# A nanobody against an acetolactate synthase-like protein

The target is a thiamine pyrophosphate-dependent acetolactate synthase large subunit-like protein from Actinomycetota, possibly a single domain of it: MRRAVLAQTIAELAPEHVVLTSLGTAGRAWRDHGGPNPTFYGSDPMGAAPGLALGAALARPDLEFLLLEGDGDLVMNLGSLLAVADATPANLRVIVFDNGRYETGGGQPLAAAGRADLAAIAAGAGWPAVRRLDRAASREEIRAAVGELLATPSGPALLVAEVDQEASPYGGPGEHSGAEARVIFQQELARWEATRTGMR

The starting nanobody is: QVQLQESGGGLVQAGGSLRLSCAASGSTSIIKATGWYRQAPGKEREFVAGINILDITLYADSVKGRFTISRDNDTVYLQMNSLKPEDTAVYYCAAGRSLRMNWEAFYKYWGQGTQVTVSS

In silico complex, binder last:
């Protein structure tokens, strides 16, 4: 499927989630086609995104968290799947944008491309809810799969979505440094929380 | 601004049936899920059933196979069959902006409740 379609579907179905993205094209797709959600756009290092999302979910059990993960970022630290499963964060959902390439390296083929089953790896790591979404999925199938992931009564839960190998919009480091990205995210979250409280 | 109104509560003998209704009004397009909660005297409020805008349903284990949730436009129904005395409670309709149905903190809008009493 196109990354834009997946990002648009997530934005429709998840208006109340705090979003984290890994470094790469998942974060770009969310920036270009996503919602107004408070979002942390990951930069460096690669392989850190699941651990950061876990830390956020444990620190804020009153919020729902959605990690938009790249297959390259996940493969760089598969051990993070064990840590997340062990901690059992009920408020964490993960969508893997799986294209079989290192998107930050100019779209180079991933070393395990076509052989690694990331959904099976997550299930084997003890994740209670793991689903797949085929590259040829219709808009209705995409909407149903994202909806089922978000509606899962507990967590952690994972969706591996096969996305098209598009020309990468990423041409270098993230838009902001890690420190800048953190400050921007903290400010966005504070504003968003104040709005939610004031809506009472 | 969303307002919810429950109806269909009442007194019924054990083994009987009731159908609860939850009518939503106002800015109903923001609703992603609608759920039923219940509270018996001296107990914590508990999740009963939920339905979201994708017609995905969730039931508490205590009501599976006896209760059926459905929706039609801005109205959500709870068909309660094979009622037991332990089903006696005030039943609340709730609406939220998350597709996840069993997380009470994300239900922002609540009805006033309707009493269900199941006699022996």
């Amino acid at each position: 499927m196109r990354r834009a379609v997946l990002a648009q579907t997530i934005a429709e179905l998840a208006p109340e989630h705090v979003v984290l993205t890994s470094l790469g094209t998942a974060g770009r797709a969310w920036r270009d086609h996503g919602g107004p959600n408070p979002t942390f756009y990951g930069s460096d290092p690669m392989g850190a995104a699941p651990g950061l999302a876990l830390g956020a979910a444990l620190a804020r059990p009153d919020l729902e968290f959605l990690l938009l993960e790249g297959d390259g970022d996940l493969v760089m630290n598969l051990g993070s799947l064990l840590a997340v499963a062990d901690a059992t964060p009920a408020n964490l959902r993960v969508i893997v944008f799986d294209n079989g390439r290192y998107e930050t390296g100019g779209g180079q083929p991933l070393a395990a491309a076509g052989r690694a089953d990331l959904a099976a790896i997550a299930a084997g790591a003890g994740w209670p809810a793991v689903r797949r979404l085929d590259r040829a999925a219709s808009r209705e199938e995409i909407r149903a799969a994202v909806g089922e992931l978000l509606a899962t009564p507990s967590g952690p839960a994972l969706l591996v979505a096969e996305v098209d190998q598009e020309a990468s919009p990423y041409g270098g480091p993230g838009e902001h440094s890690g420190a800048e990205a953190r400050v921007i995210f903290q400010q966005e979250l504070a504003r968003w929380e104040a709005t939610r409280t004031g809506m009472r | 601004q969303v307002q919810l109104q429950e109806s269909g509560g009442g007194l019924v003998q054990a083994g009987g049936s009731l159908r609860l209704s939850c009518a939503a009004s106002g800015s109903t397009s923001i609703i992603k899920a609608t759920g039923w909660y219940r509270q018996a005297p001296g107990k914590e409020r508990e999740f009963v059933a939920g339905i979201n805008i994708l017609d995905i349903t969730l039931y508490a284990d205590s009501v599976k196979g006896r209760f059926t949730i459905s929706r039609d436009n801005d109205t959500v129904y709870l068909q309660m069959n094979s009622l037991k005395p332990e089903d006696t409670a005030v039943y609340y309709c709730a609406a939220g902006r998350s597709l996840r149905m069993n997380w009470e903190a994300f239900y922002k809008y609540w009805g006033q409740g309707t009493q269900v009493t199941v006699s022996s």

The site spans target residues E12–H17, P61–E64, A90–R93 and R143–P153, with R196 nearby. Numbering runs sequentially along each chain, without an antibody scheme. Edits always belong to the binder, and the residues they touch to the target. All structures and outcomes here are computed, and none has been measured.

## CDR2 and the target's helices

I56 rests against target E148 and A151, and L58 against P153. Could you say whether I56S with L58G is a favourable change?

No, it is predicted to be very unfavourable compared with the start, and no reliable pose emerges. Shortening both side chains probably removes useful nonpolar contact.

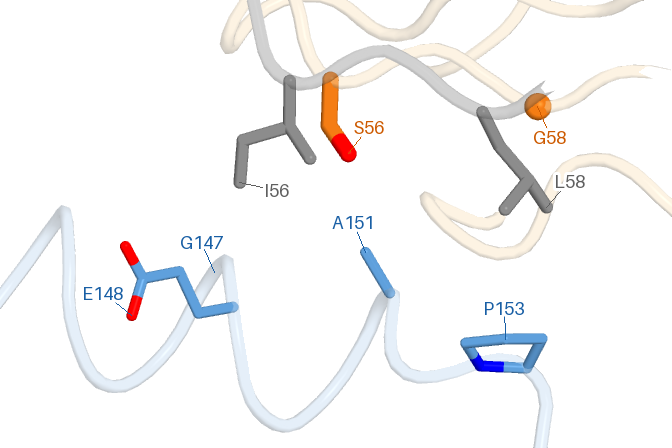
I56S and L58G near target E148, A151 and P153, with old side chains gray, new ones orange and target residues blue. Here and below, any dashes link polar atoms that lie close in one sampled model; the text counts only contacts that most of the models share.

N52 grazes target A151, and I53 grazes R143. Would dropping N52D with I53S mean missing a better binder?

No, predicted binding declines steeply, and the placement is uncertain. Such light contacts hardly explain the loss.

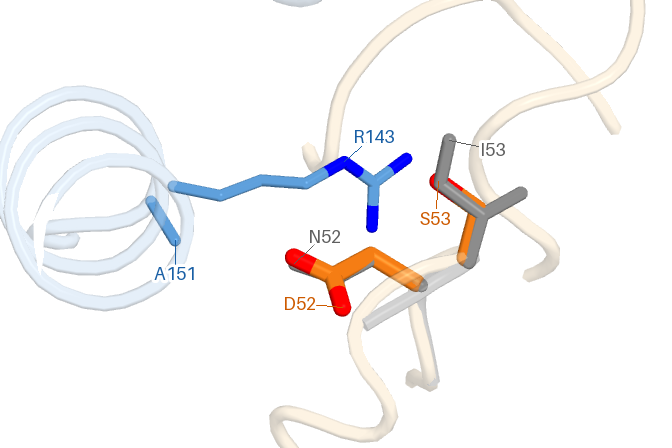
N52D and I53S, overlaid on the earlier pose, near target R143 and A151.

## CDR3 and the target's acidic residues

R100 forms a salt bridge with target E64, hydrogen-bonds to A90's backbone and touches P153, though it sits near positive R93. N102 hydrogen-bonds to P153's backbone. Should I worry that R100Y with N102H might wreck binding?

Yes, binding is predicted to worsen greatly, with no dependable pose. Tyrosine cannot replace the salt bridge, which may be part of the cause.

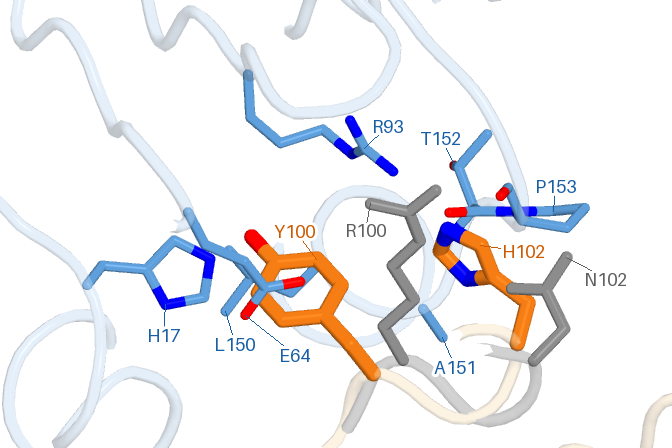
R100Y and N102H, overlaid on the earlier pose, near target E64, R93 and P153.

R97 forms a salt bridge with target E16, while N102 holds P153. Does the R97K, N102S variant grip more tightly?

Seemingly not; its modelled grip loosens sharply and its position is unresolved. Lysine keeps the charge, so arginine's shape or asparagine's reach may matter.

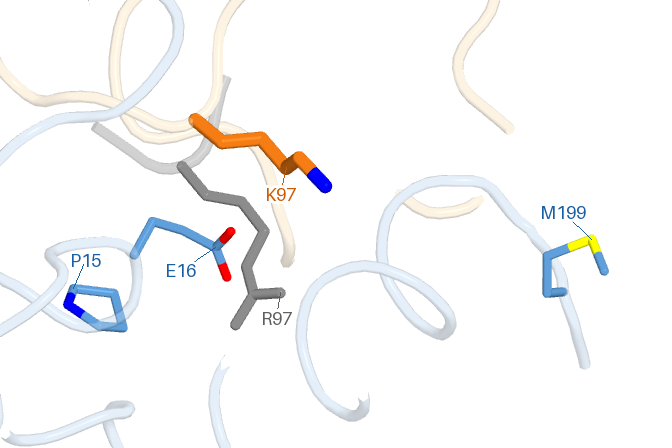
R97K near target P15 and E16.

L58, R100 and N102 all touch target P153, and R100 also pairs with E64. Does combining L58T, R100A and N102A gain or lose affinity?

It loses much predicted affinity and finds no convincing pose. The smaller side chains probably give up both the salt bridge and the cover over P153.

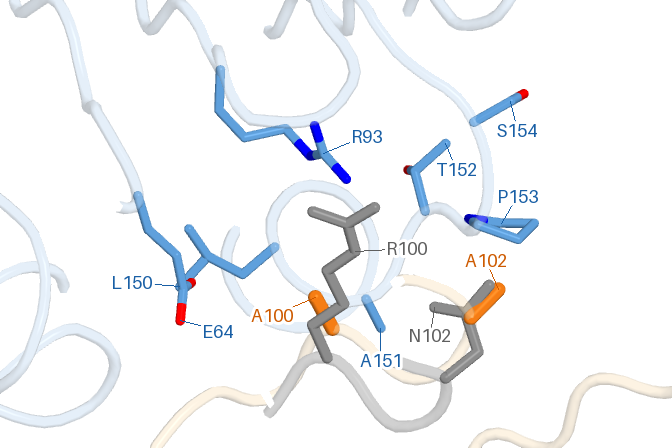
R100A and N102A near target E64, R93 and P153.

Beside R97's salt bridge to target E16, S98 hydrogen-bonds to E64. Is R97I with S98E a gain or a loss?

A large predicted loss, with no trustworthy placement. Removing a positive charge and adding a negative one plausibly suits these glutamates poorly.

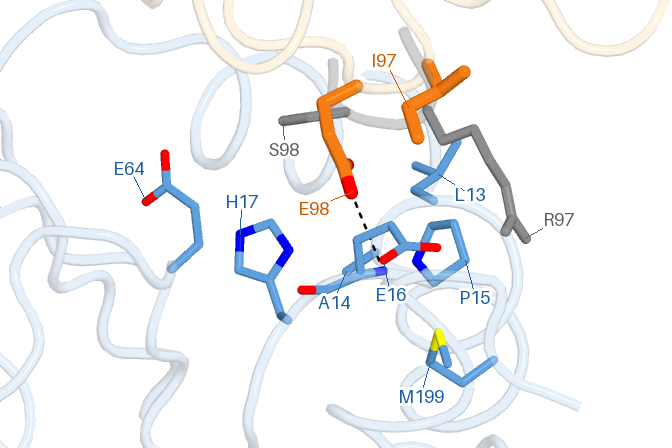
R97I and S98E near target E16, H17 and E64.

W103 lies against target P61 and N91, and F106 against L63 and E64. Is W103N with F106L favourable?

Yes, it is predicted to be highly favourable, and it becomes the running best. N103 only brushes P61 and E64, L106 keeps contact with E64, and binder A105 now meets D62, while S98 loses its hydrogen bond. These contacts do not readily explain the gain; perhaps the loop settles better without one or both rings.

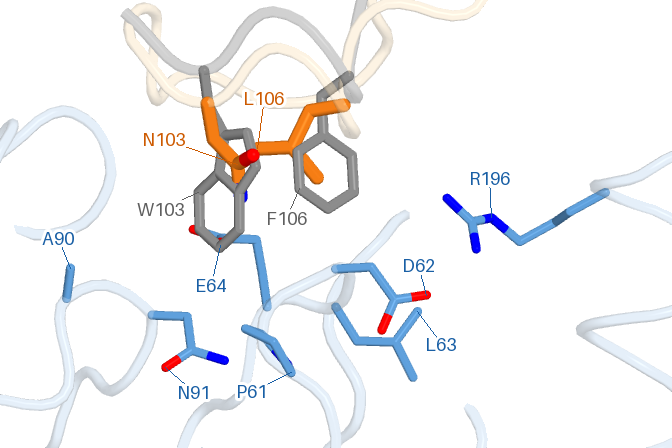
W103N and F106L near target P61, L63, E64 and N91.

## Around target L13 and G147–P153

In the running best, L54 touches target G147, and I56 touches E148 and A151. If I discard L54I with I56Q, do I miss a better binder?

No, computed binding falls far, leaving no clear pose. Altered branching at 54 or polarity at 56 may spoil the fit against the helix.

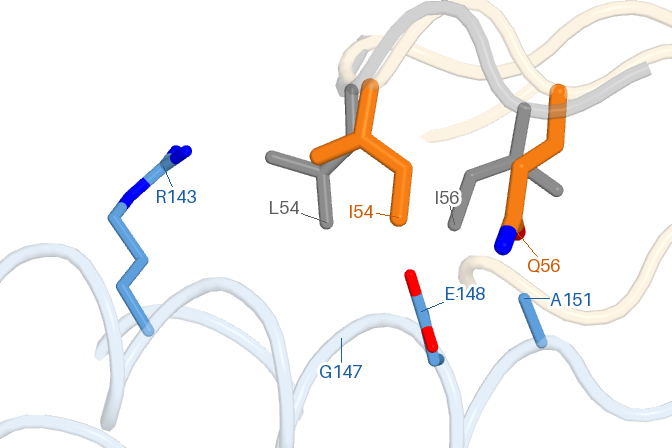
L54I and I56Q near target G147, E148 and A151.

S29 in CDR1 has no lasting contact, I53 grazes target R143, and L58 covers P153. Might S29D, I53Y and L58D together wreck binding?

Yes, predicted binding is far worse. Y53 hydrogen-bonds to E12 and meets L13, but D58 scarcely reaches P153 and D29 stays uninvolved. Lost nonpolar contact, or added negative charge near an acidic site, may outweigh the tyrosine's contacts.

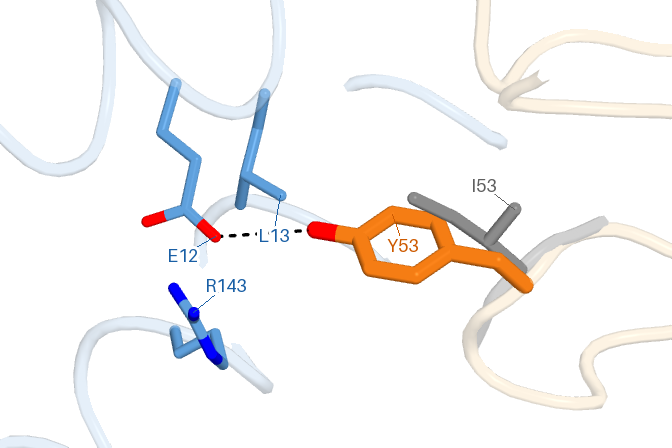
I53Y near target E12, L13 and R143.

L99 in CDR3 nestles among target L13, G147, L150 and A151, while K108 sits near positive R196. Does L99K with K108R hold on more tightly?

Seemingly not; the predicted hold is much weaker and the pose unreliable. Putting a charge into that nonpolar patch is the likelier culprit.

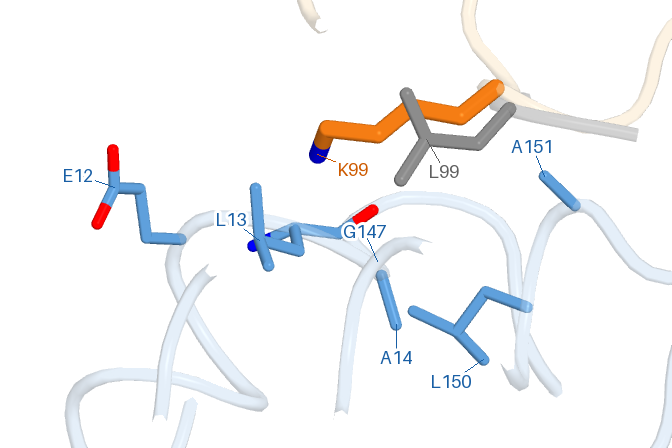
L99K, overlaid on the earlier pose, near target L13, G147, L150 and A151.

L54 contacts target G147, N103 brushes P61 and E64, and L106 contacts E64. Does combining L54V, N103D and L106T gain or lose affinity against the running best?

It loses heavily in predicted affinity. V54 adds contact with L13 and R143, but D103 and T106 make no stable contact. Binder I56 also leaves A151, and L58 leaves P153. Repulsion between D103 and the target's acidic residues may contribute.

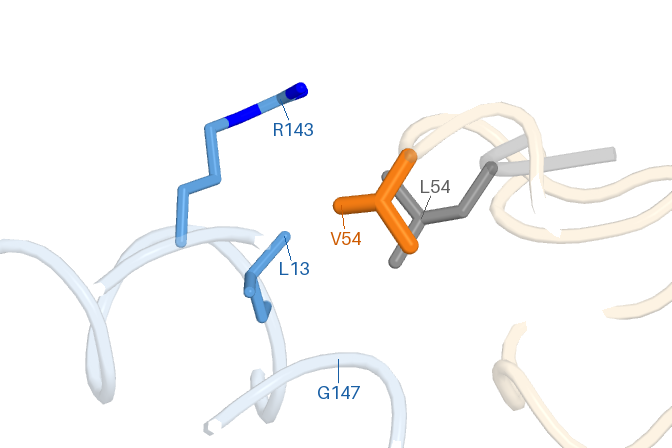
L54V near target L13, R143 and G147.

R100 still bonds to target E64 and A90, and N102 to P153. Would you call R100I with N102F a gain or a loss?

A large computed loss, without a credible pose. These hydrophobic side chains cannot form salt bridges or hydrogen bonds, which probably matters here.

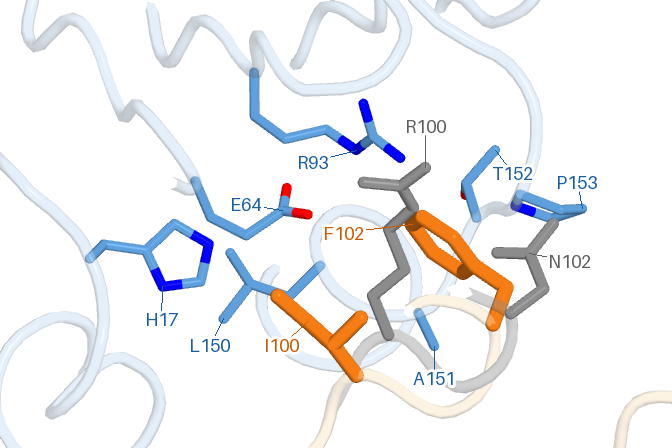
R100I and N102F near target E64, R93 and P153.

## The target's P61–E64 and E12–H17 stretches

N103 lightly touches target P61 and E64, and K108 lies near R196. Is N103Y with K108G a favourable change?

No, it is predicted to be strongly unfavourable. Y103 hydrogen-bonds to P61's backbone and touches D62, G108 skims M199 and R200, and binder S98 regains its bond to E64. However, N102 loses its bond to P153 and R100 its packing against A90. A ring at 103 may displace the loop, though glycine could also unsettle it.

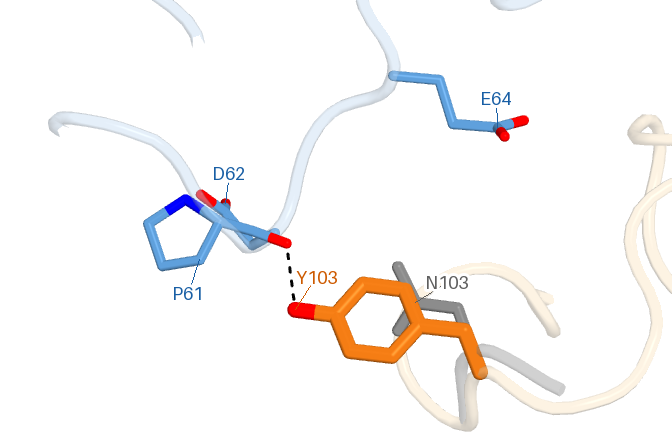
N103Y near target P61, D62 and E64.

I53 grazes target R143, S98 grazes H17 and E64, and L106 touches E64. I'm tempted to drop the I53Y, S98T, L106R combination. Would I miss a better binder?

Yes, it is predicted to bind better and becomes the running best. R106 forms a salt bridge with E16, hydrogen-bonds to D62's backbone and lies along L63 and E64. T98 fits against H17 and E64, Y53 again engages E12 and L13, and binder R100 gains a backbone bond to L150. Arginine plausibly suits this acidic patch, but no edit can take sole credit. I53Y's presence here suggests the aspartates caused the earlier loss.

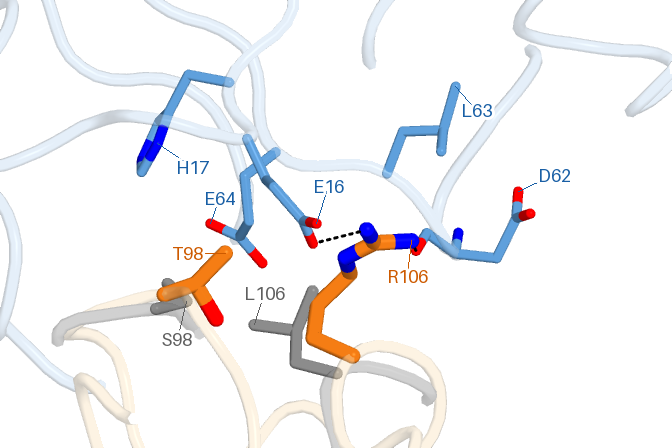
L106R and S98T near target E16, H17, D62 and E64.

K32 in CDR1 hydrogen-bonds to target E12's backbone and touches P15, while G96 in CDR3 has no regular contact. Should I worry about K32Y with G96S?

No, predicted binding improves, and both edits are kept. Y32 preserves those contacts and adds L13, while S96 stays clear of the target and binder T98 loses contact with E64. The ring may cover L13 and P15 better, though serine could help by stiffening the loop.

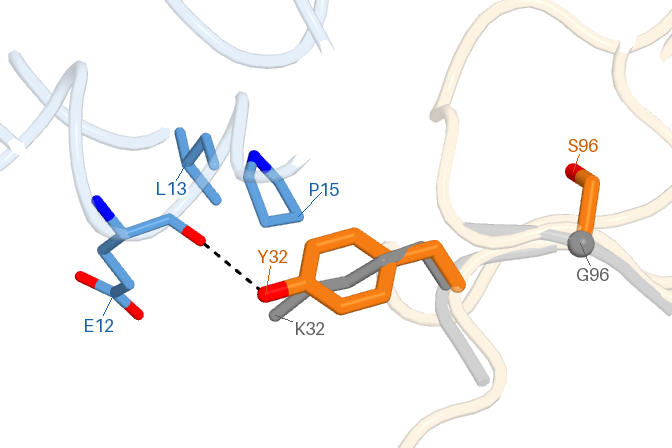
K32Y and G96S near target E12, L13 and P15.

## What the target favours

The best design carries K32Y, I53Y, G96S, S98T, W103N and F106R, and is predicted to bind far better than the start, with a confidently modelled interface: QVQLQESGGGLVQAGGSLRLSCAASGSTSIIYATGWYRQAPGKEREFVAGINYLDITLYADSVKGRFTISRDNDTVYLQMNSLKPEDTAVYYCAASRTLRMNNEARYKYWGQGTQVTVSS

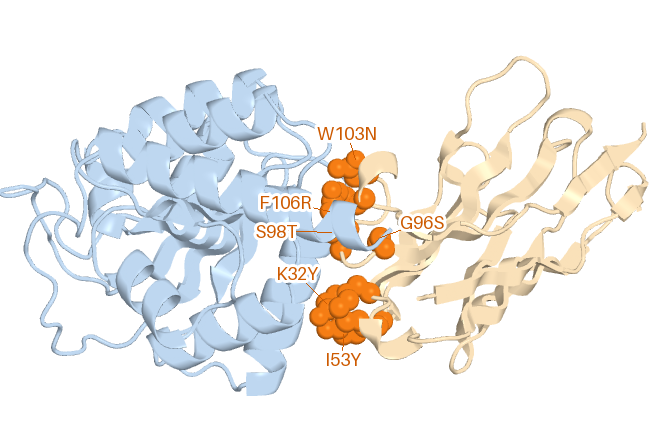
The final complex, with the target pale blue, the binder pale orange and side chains that differ from the start as orange spheres.

Edits always came in groups, so single-position preferences are inferences. The predictions favour a nonpolar core: binder L99 among target L13, G147, L150 and A151, with L54 and I56 against the helix and L58 on P153. Tyrosines at 32 and 53 extend the cover over L13.

Beside that core, they favour arginines at binder 97 and 106 for target E16, and at 100 for E64. Asparagines suit 102, which bonds to P153's backbone, and 103, which in the final model bonds to P61's backbone and E64.

They disfavour smaller or more polar residues at 56 and 58, a charge at 99, replacing R97, R100 or N102, new acidic side chains near the site, and possibly a bulky ring at 103.